# Sequence variants of a nanobody designed against a Corynebacterium IrrE-like protein

The starting design was a nanobody (VHH) modelled against a largely helical surface of an IrrE N-terminal-like domain-containing protein from Corynebacterium. All structures were predicted, and each mutation's effect was inferred from the computed interface rather than measured.

Target sequence: MIDALIDVAEARGYQVRWHLGGPKAAWLPHQRAVTLRHGMSDADTLCALAHELGHAHYGDPPGCDPACEQRADRFAARLLISPVEYAAAERAYGPHAAHIAHELGVTVHLVHVWRTMTHIQITA

Starting nanobody: QLQLVESGGGLVQAGGSMRLSCAASGSLTSNNAGWHRQAPGKQRELVAAIFGEELFYDDSVKGRFTISRDNTKNTVYLQMNSLKVEDTAVYYCARYRVGRGSATYWGQGTQVTVSS

The two are predicted to dock like this:
């Protein structure tokens, strides 16, 4: 999954760069680059990459505000969480966000973000 | 197990159109899919992808190619318009499974040849 998203970024003309230490990730618009911290879990890496691709998708400036961050989070959730796979995980492992996140290979934070987008009406 | 069945390749004149299809069998629940291509002597490259609700295109095909999905048939399409000789390649369907044990599943590939 991570490799497929890297391929997507590169096909769109973005570089993906790795670093030791520092922030989890960054979008560098002037360099058309996304950076990722080495040594994170697969779930953290995947979600960080998808979030930064959100900034790239919207053309966000460096250091964007909380609304801009929320938009990038919603982009990542749409990218990584499908309704069909979410429903299957919930049926198999129950409604707890941590169990669903583990099964889907994403962060708990992103499961919460996704829930606000697709379960706004009713959550049982 | 998951099986990907590709169809629609062949020979076409430059400026022409072609549609590739990739049907998935079995119990595939993931809707993340893509098309890659490999021209002779080149590395395989992403052409188009669907991740969730988002579509992605290589810059060289944007505006000419359209990826789409029919969930009722569990099938992904690549509509290729305004074909150029440089589009000649083997085209591979890919499906990207999310979750623990995530993997990429590949089709067998189908040759697309664009004659001038």

Numbering is sequential along each chain and follows no antibody scheme. CDR2 laid F51 and F56 across a mostly nonpolar patch around target V8, F75 and L79. CDR1 hydrogen-bonded to target E85 through S30, while CDR3 touched target M1 and A4 and reached target H102, E103 and L104. Each design was compared with the parent sequence, meaning the best design up to that point.

## Design 1: A49W

Binder A49, in CDR2, only grazed target V8. Its mutation to tryptophan ranked worse. No reliable pose emerged, possibly because the bulky indole did not fit against the target helix.

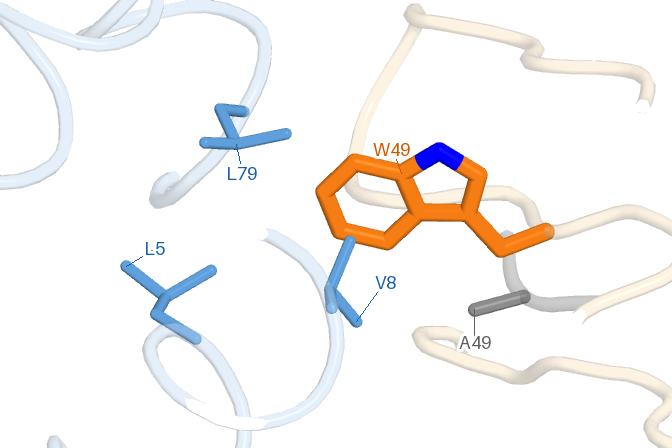
A49W beside target L5, V8 and L79, with the old side chain gray, the new one orange and target residues blue. Each close-up shows one of several predicted models, with close polar atoms joined by dashes; a bond that most other predictions lack is treated as absent in the text.

## Design 2: F51L, G52N, F56V, R97Q

Binder F51 lay against target M1, A4, L5, V8 and L79, and binder F56 against target V8, R12, F75 and L79. Binder G52 brushed target R78 and L79, while binder R97 had no consistent partner. Together the mutations were computed to be unfavorable, and the pose was uncertain. Losing both aromatic rings was a plausible cause, although no mutation was isolated.

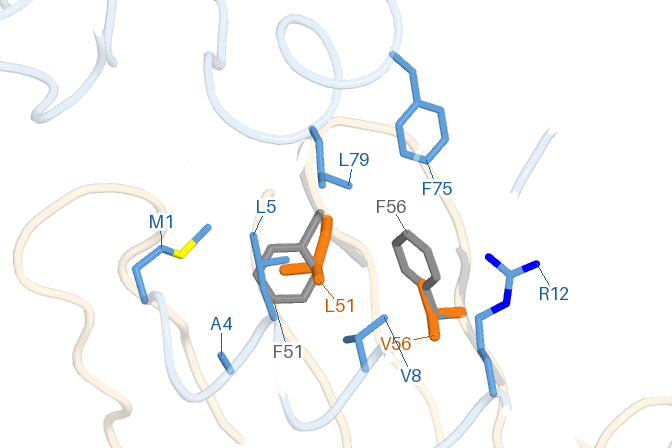
F51L and F56V laid onto the parent pose, near target M1, V8, F75 and L79.

## Design 3: Y96L

In CDR3, Y96 rested on target A4. With leucine there, predicted affinity was lower. The nanobody could not be placed with confidence; leucine may have lacked the reach to cover the small alanine.

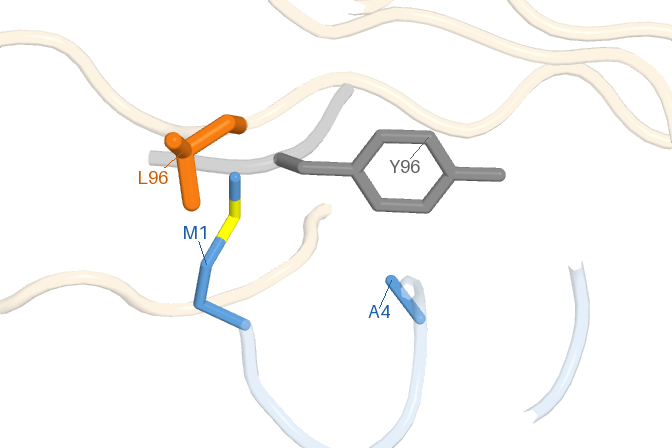
Y96L laid onto the parent pose, with target M1 and A4.

## Design 4: R100Q

Binder R100 lay against and hydrogen-bonded to target H102, and held target E103 through a salt bridge and a backbone hydrogen bond. Glutamine was predicted to be damaging. No dependable pose resulted, but a shorter, neutral side chain could not have kept the salt bridge, which probably mattered.

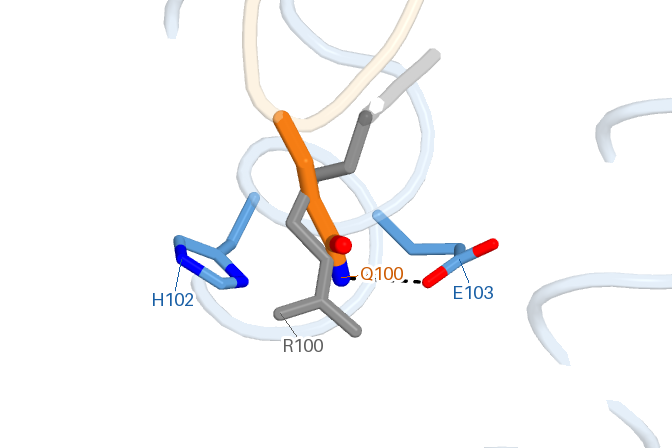
R100Q with target H102 and E103.

## Design 5: A49L

Leucine replaced binder A49, which made marginal contact with target V8. The design ranked worse and lacked a well-defined pose. Together with the tryptophan result, this suggested that the position had room only for a small residue.

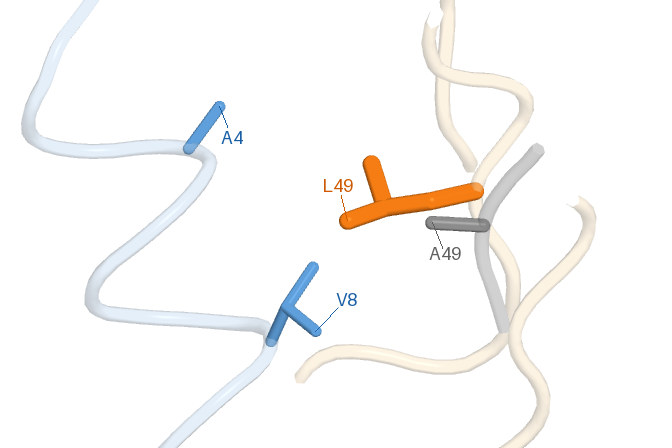
A49L with target A4 and V8.

## Design 6: S30R

Binder S30 hydrogen-bonded to target E85 through both backbone and side chain. Arginine was predicted to be tolerated, ranking about level, and was not retained. It kept the backbone bond, formed a salt bridge with target E85 and bonded to the backbone of target E103 and L104. These added contacts brought no net gain, perhaps because ordering and desolvating a long charged side chain is costly.

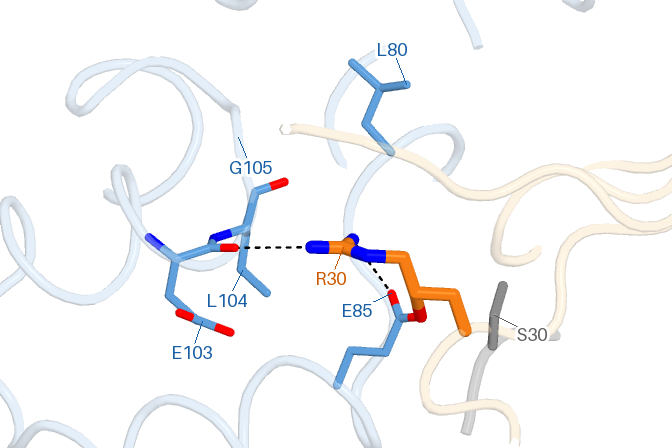
S30R with target E85, E103 and L104.

## Design 7: F56Y

This mutation added a hydroxyl to binder F56, whose ring sat among target V8, R12, F75 and L79. It was computed to be unfavorable. The binding mode was unresolved, but the hydroxyl may have been crowded or left without a partner on this mostly nonpolar surface.

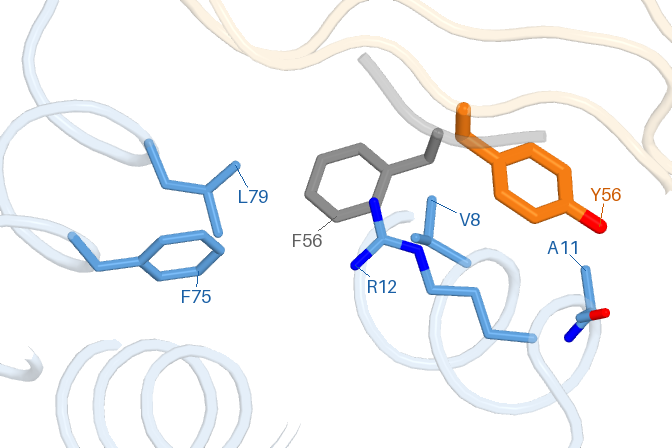
F56Y with target V8, R12, F75 and L79.

## Design 8: F51Y, Y57F, Y96L, G99A

Binder F51 covered the target's N-terminal residues and L79, and binder Y57 skimmed target A11 and R12. In CDR3, Y96 touched target A4, and G99 shared a backbone hydrogen bond with target L104. The combination had lower predicted affinity and no trustworthy pose. Y96L had ranked worse alone and could account for this, leaving the other mutations' effects unknown.

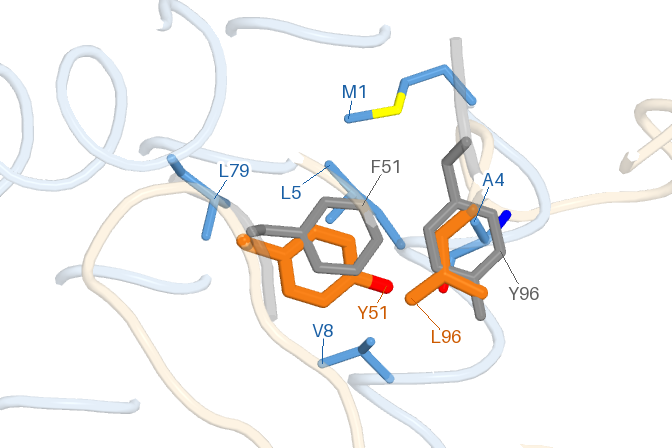
F51Y and Y96L laid onto the parent pose, near target M1, A4, V8 and L79.

## Design 9: V98Y

Tyrosine replaced binder V98, a CDR3 residue touching target M1. The ranking was essentially unchanged, and the parent sequence was kept. The ring contacted the target's M1, L46 and L104, and the hydroxyl bonded to the backbone of target L80. Binder G99 and R100 lost their hydrogen bonds to target L104 and H102, respectively, which may have cancelled the gain.

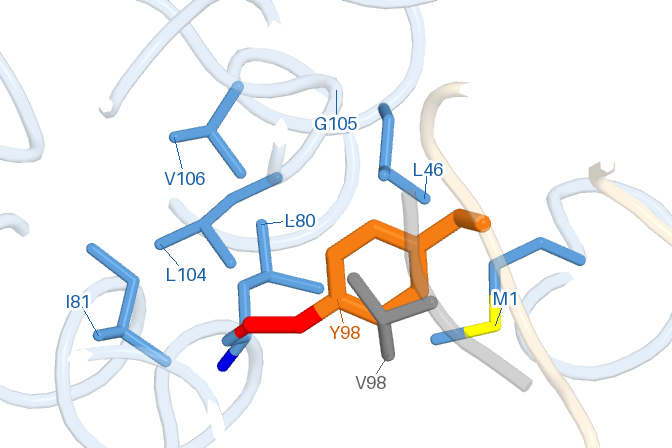
V98Y with target M1, L46, L80 and L104.

## Design 10: E54I

Binder E54, in CDR2, formed a salt bridge with target R78 while lying against target F75 and L79. Isoleucine ranked far better, and this design became the parent sequence. I54 nestled among target F75, R78, L79 and I122, and binder G52 and E53 gained backbone hydrogen bonds to target L79 and R78. A nonpolar side chain probably suited this site better than a carboxylate, outweighing the loss of the salt bridge and of CDR3 hydrogen bonds to target H102 and L104.

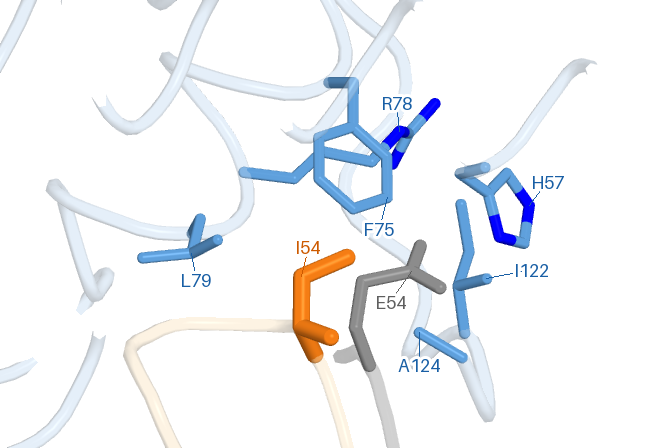
E54I with target F75, R78, L79 and I122.

## Design 11: S30N

In the new parent sequence, binder S30 made only glancing contact with target E85. Asparagine left predicted affinity about the same and was not carried forward. It hydrogen-bonded to target E85, but the pose shifted and the CDR2 backbone bonds to target R78 and L79 disappeared, possibly an even trade.

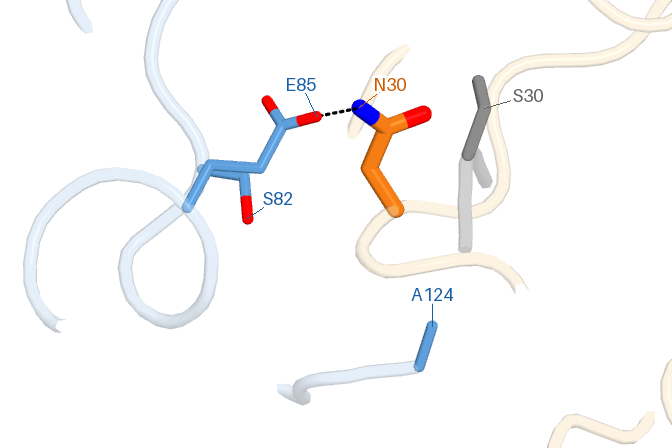
S30N near target S82 and E85, with the parent binder laid onto the new pose.

## Design 12: S30R

Arginine again replaced binder S30 beside target E85, now in the presence of I54. The mutation was computed to be neutral and was not kept. R30 leaned on target V84 and E85 without a salt bridge. Position 30 thus appeared indifferent among the polar residues tried.

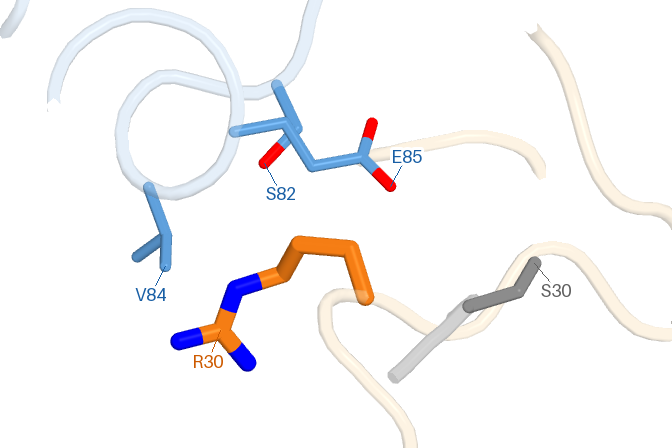
S30R near target V84 and E85, with the parent binder laid onto the new pose.

## Design 13: F51H

Histidine replaced binder F51, which bridged target M1, A4, L5, V8 and L79. Predicted affinity was far lower, and no convincing pose remained. The smaller, polar imidazole was probably a poor match for these nonpolar side chains despite being aromatic.

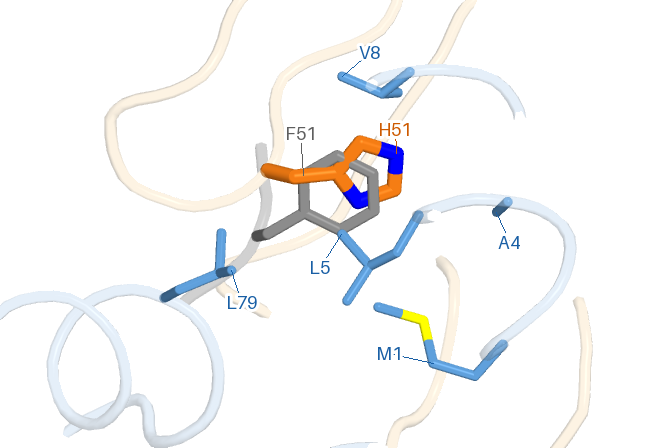
F51H with target M1, A4, L5, V8 and L79.

## Design 14: F56V

Binder F56, which contacted target V8 and R12 in this parent sequence, was shortened to valine. The design ranked far worse. Its placement was uncertain, but a short, branched side chain presumably could not span the surface that the ring had covered.

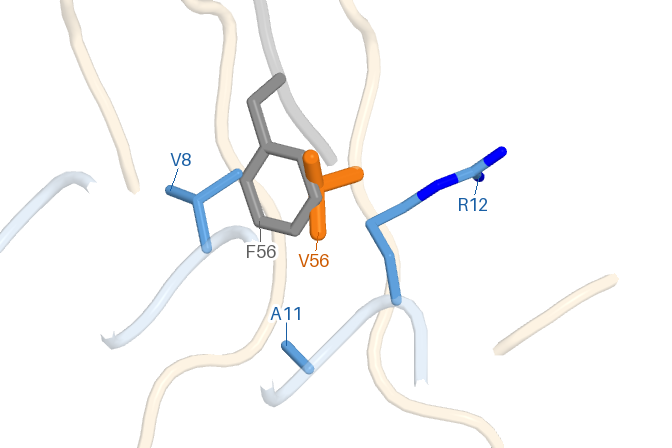
F56V with target V8, A11 and R12.

## Design 15: N31Q, I54M, F56E, Y57W

The backbone of binder N31 bonded to target E85, and binder I54 sat among target F75, R78, L79 and I122. Binder F56 touched target V8 and R12, and binder Y57 touched target T123. The set was predicted to be severely damaging and gave no reliable pose. F56E was the likeliest cause, given that position's sensitivity, but the effects could not be separated.

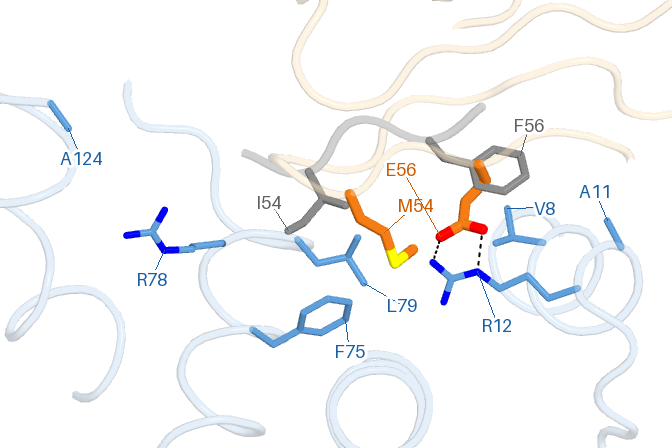
I54M and F56E with target V8, R12, F75, R78 and L79.

## Design 16: G52N

Binder G52 shared a backbone hydrogen bond with target L79. Asparagine was computed to be strongly favorable and joined I54 in the parent sequence. Its side chain hydrogen-bonded to the backbone of target R78 and L79 and rested against target S82. The amide probably satisfied exposed carbonyls near the end of that helix. In design 2, any such benefit may have been masked by the accompanying mutations or have required I54.

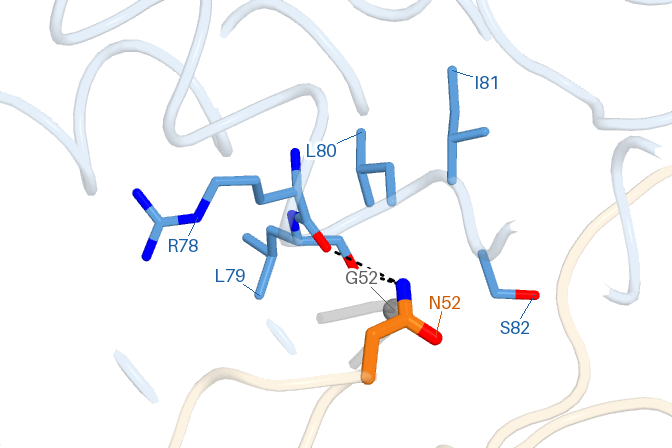
G52N with target R78, L79 and S82.

## Design 17: R97Q, V98A, G101N, A103K

Within CDR3, R97 grazed target M1 and V98 lay against it, whereas G101 and A103 made no persistent contact. The combined mutations ranked better and were retained. Binder Q97 and A98 met target M1 much as before, and N101 and K103 found no steady partner. Elsewhere, binder S30 regained a hydrogen bond to target E85, while binder F51 lost contact with target V8 and binder G99 lost a backbone bond to target L104. These contacts did not explain the improvement, and no single mutation could be credited.

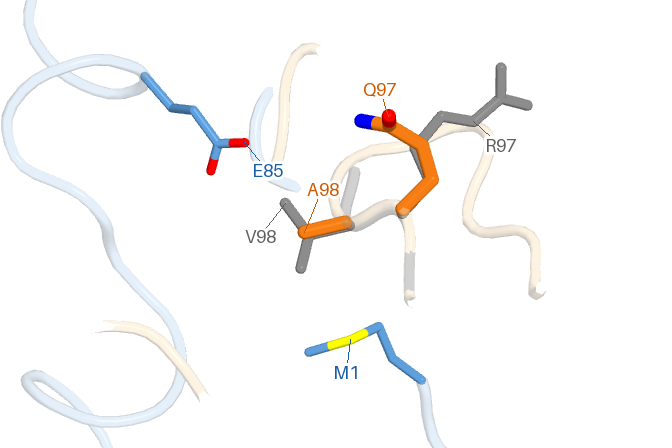
V98A and R97Q with target M1 and E85.

## The best design and the target's preferences

Design 17 was the best overall. Carrying G52N, E54I, R97Q, V98A, G101N and A103K, it ranked far better than the start and had a confidently predicted interface.

Final nanobody: QLQLVESGGGLVQAGGSMRLSCAASGSLTSNNAGWHRQAPGKQRELVAAIFNEILFYDDSVKGRFTISRDNTKNTVYLQMNSLKVEDTAVYYCARYQAGRNSKTYWGQGTQVTVSS

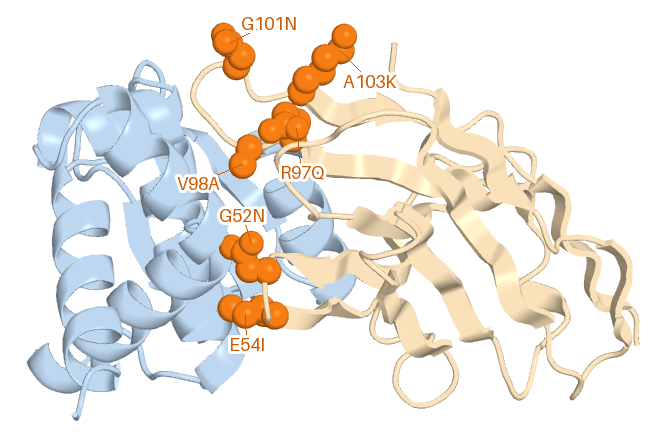
The final complex, with the target pale blue, the binder pale orange and side chains that differ from the start as orange spheres.

The predictions favored a hydrophobic CDR2 face: phenylalanine at binder positions 51 and 56, covering the target's N-terminal helix, F75 and L79, and isoleucine rather than glutamate at 54. Beside this face, they favored asparagine at 52 to bond with the backbone of target R78 and L79. In CDR3, they preferred Y96 against target A4 and R100 paired with target E103. Binder positions 30 and 98 appeared more permissive, and added contacts there brought no computed gain.

The predictions argued against bulk at binder position 49, a polar ring at 51, a shorter or hydroxylated side chain at 56, leucine at 96 and neutral glutamine at 100.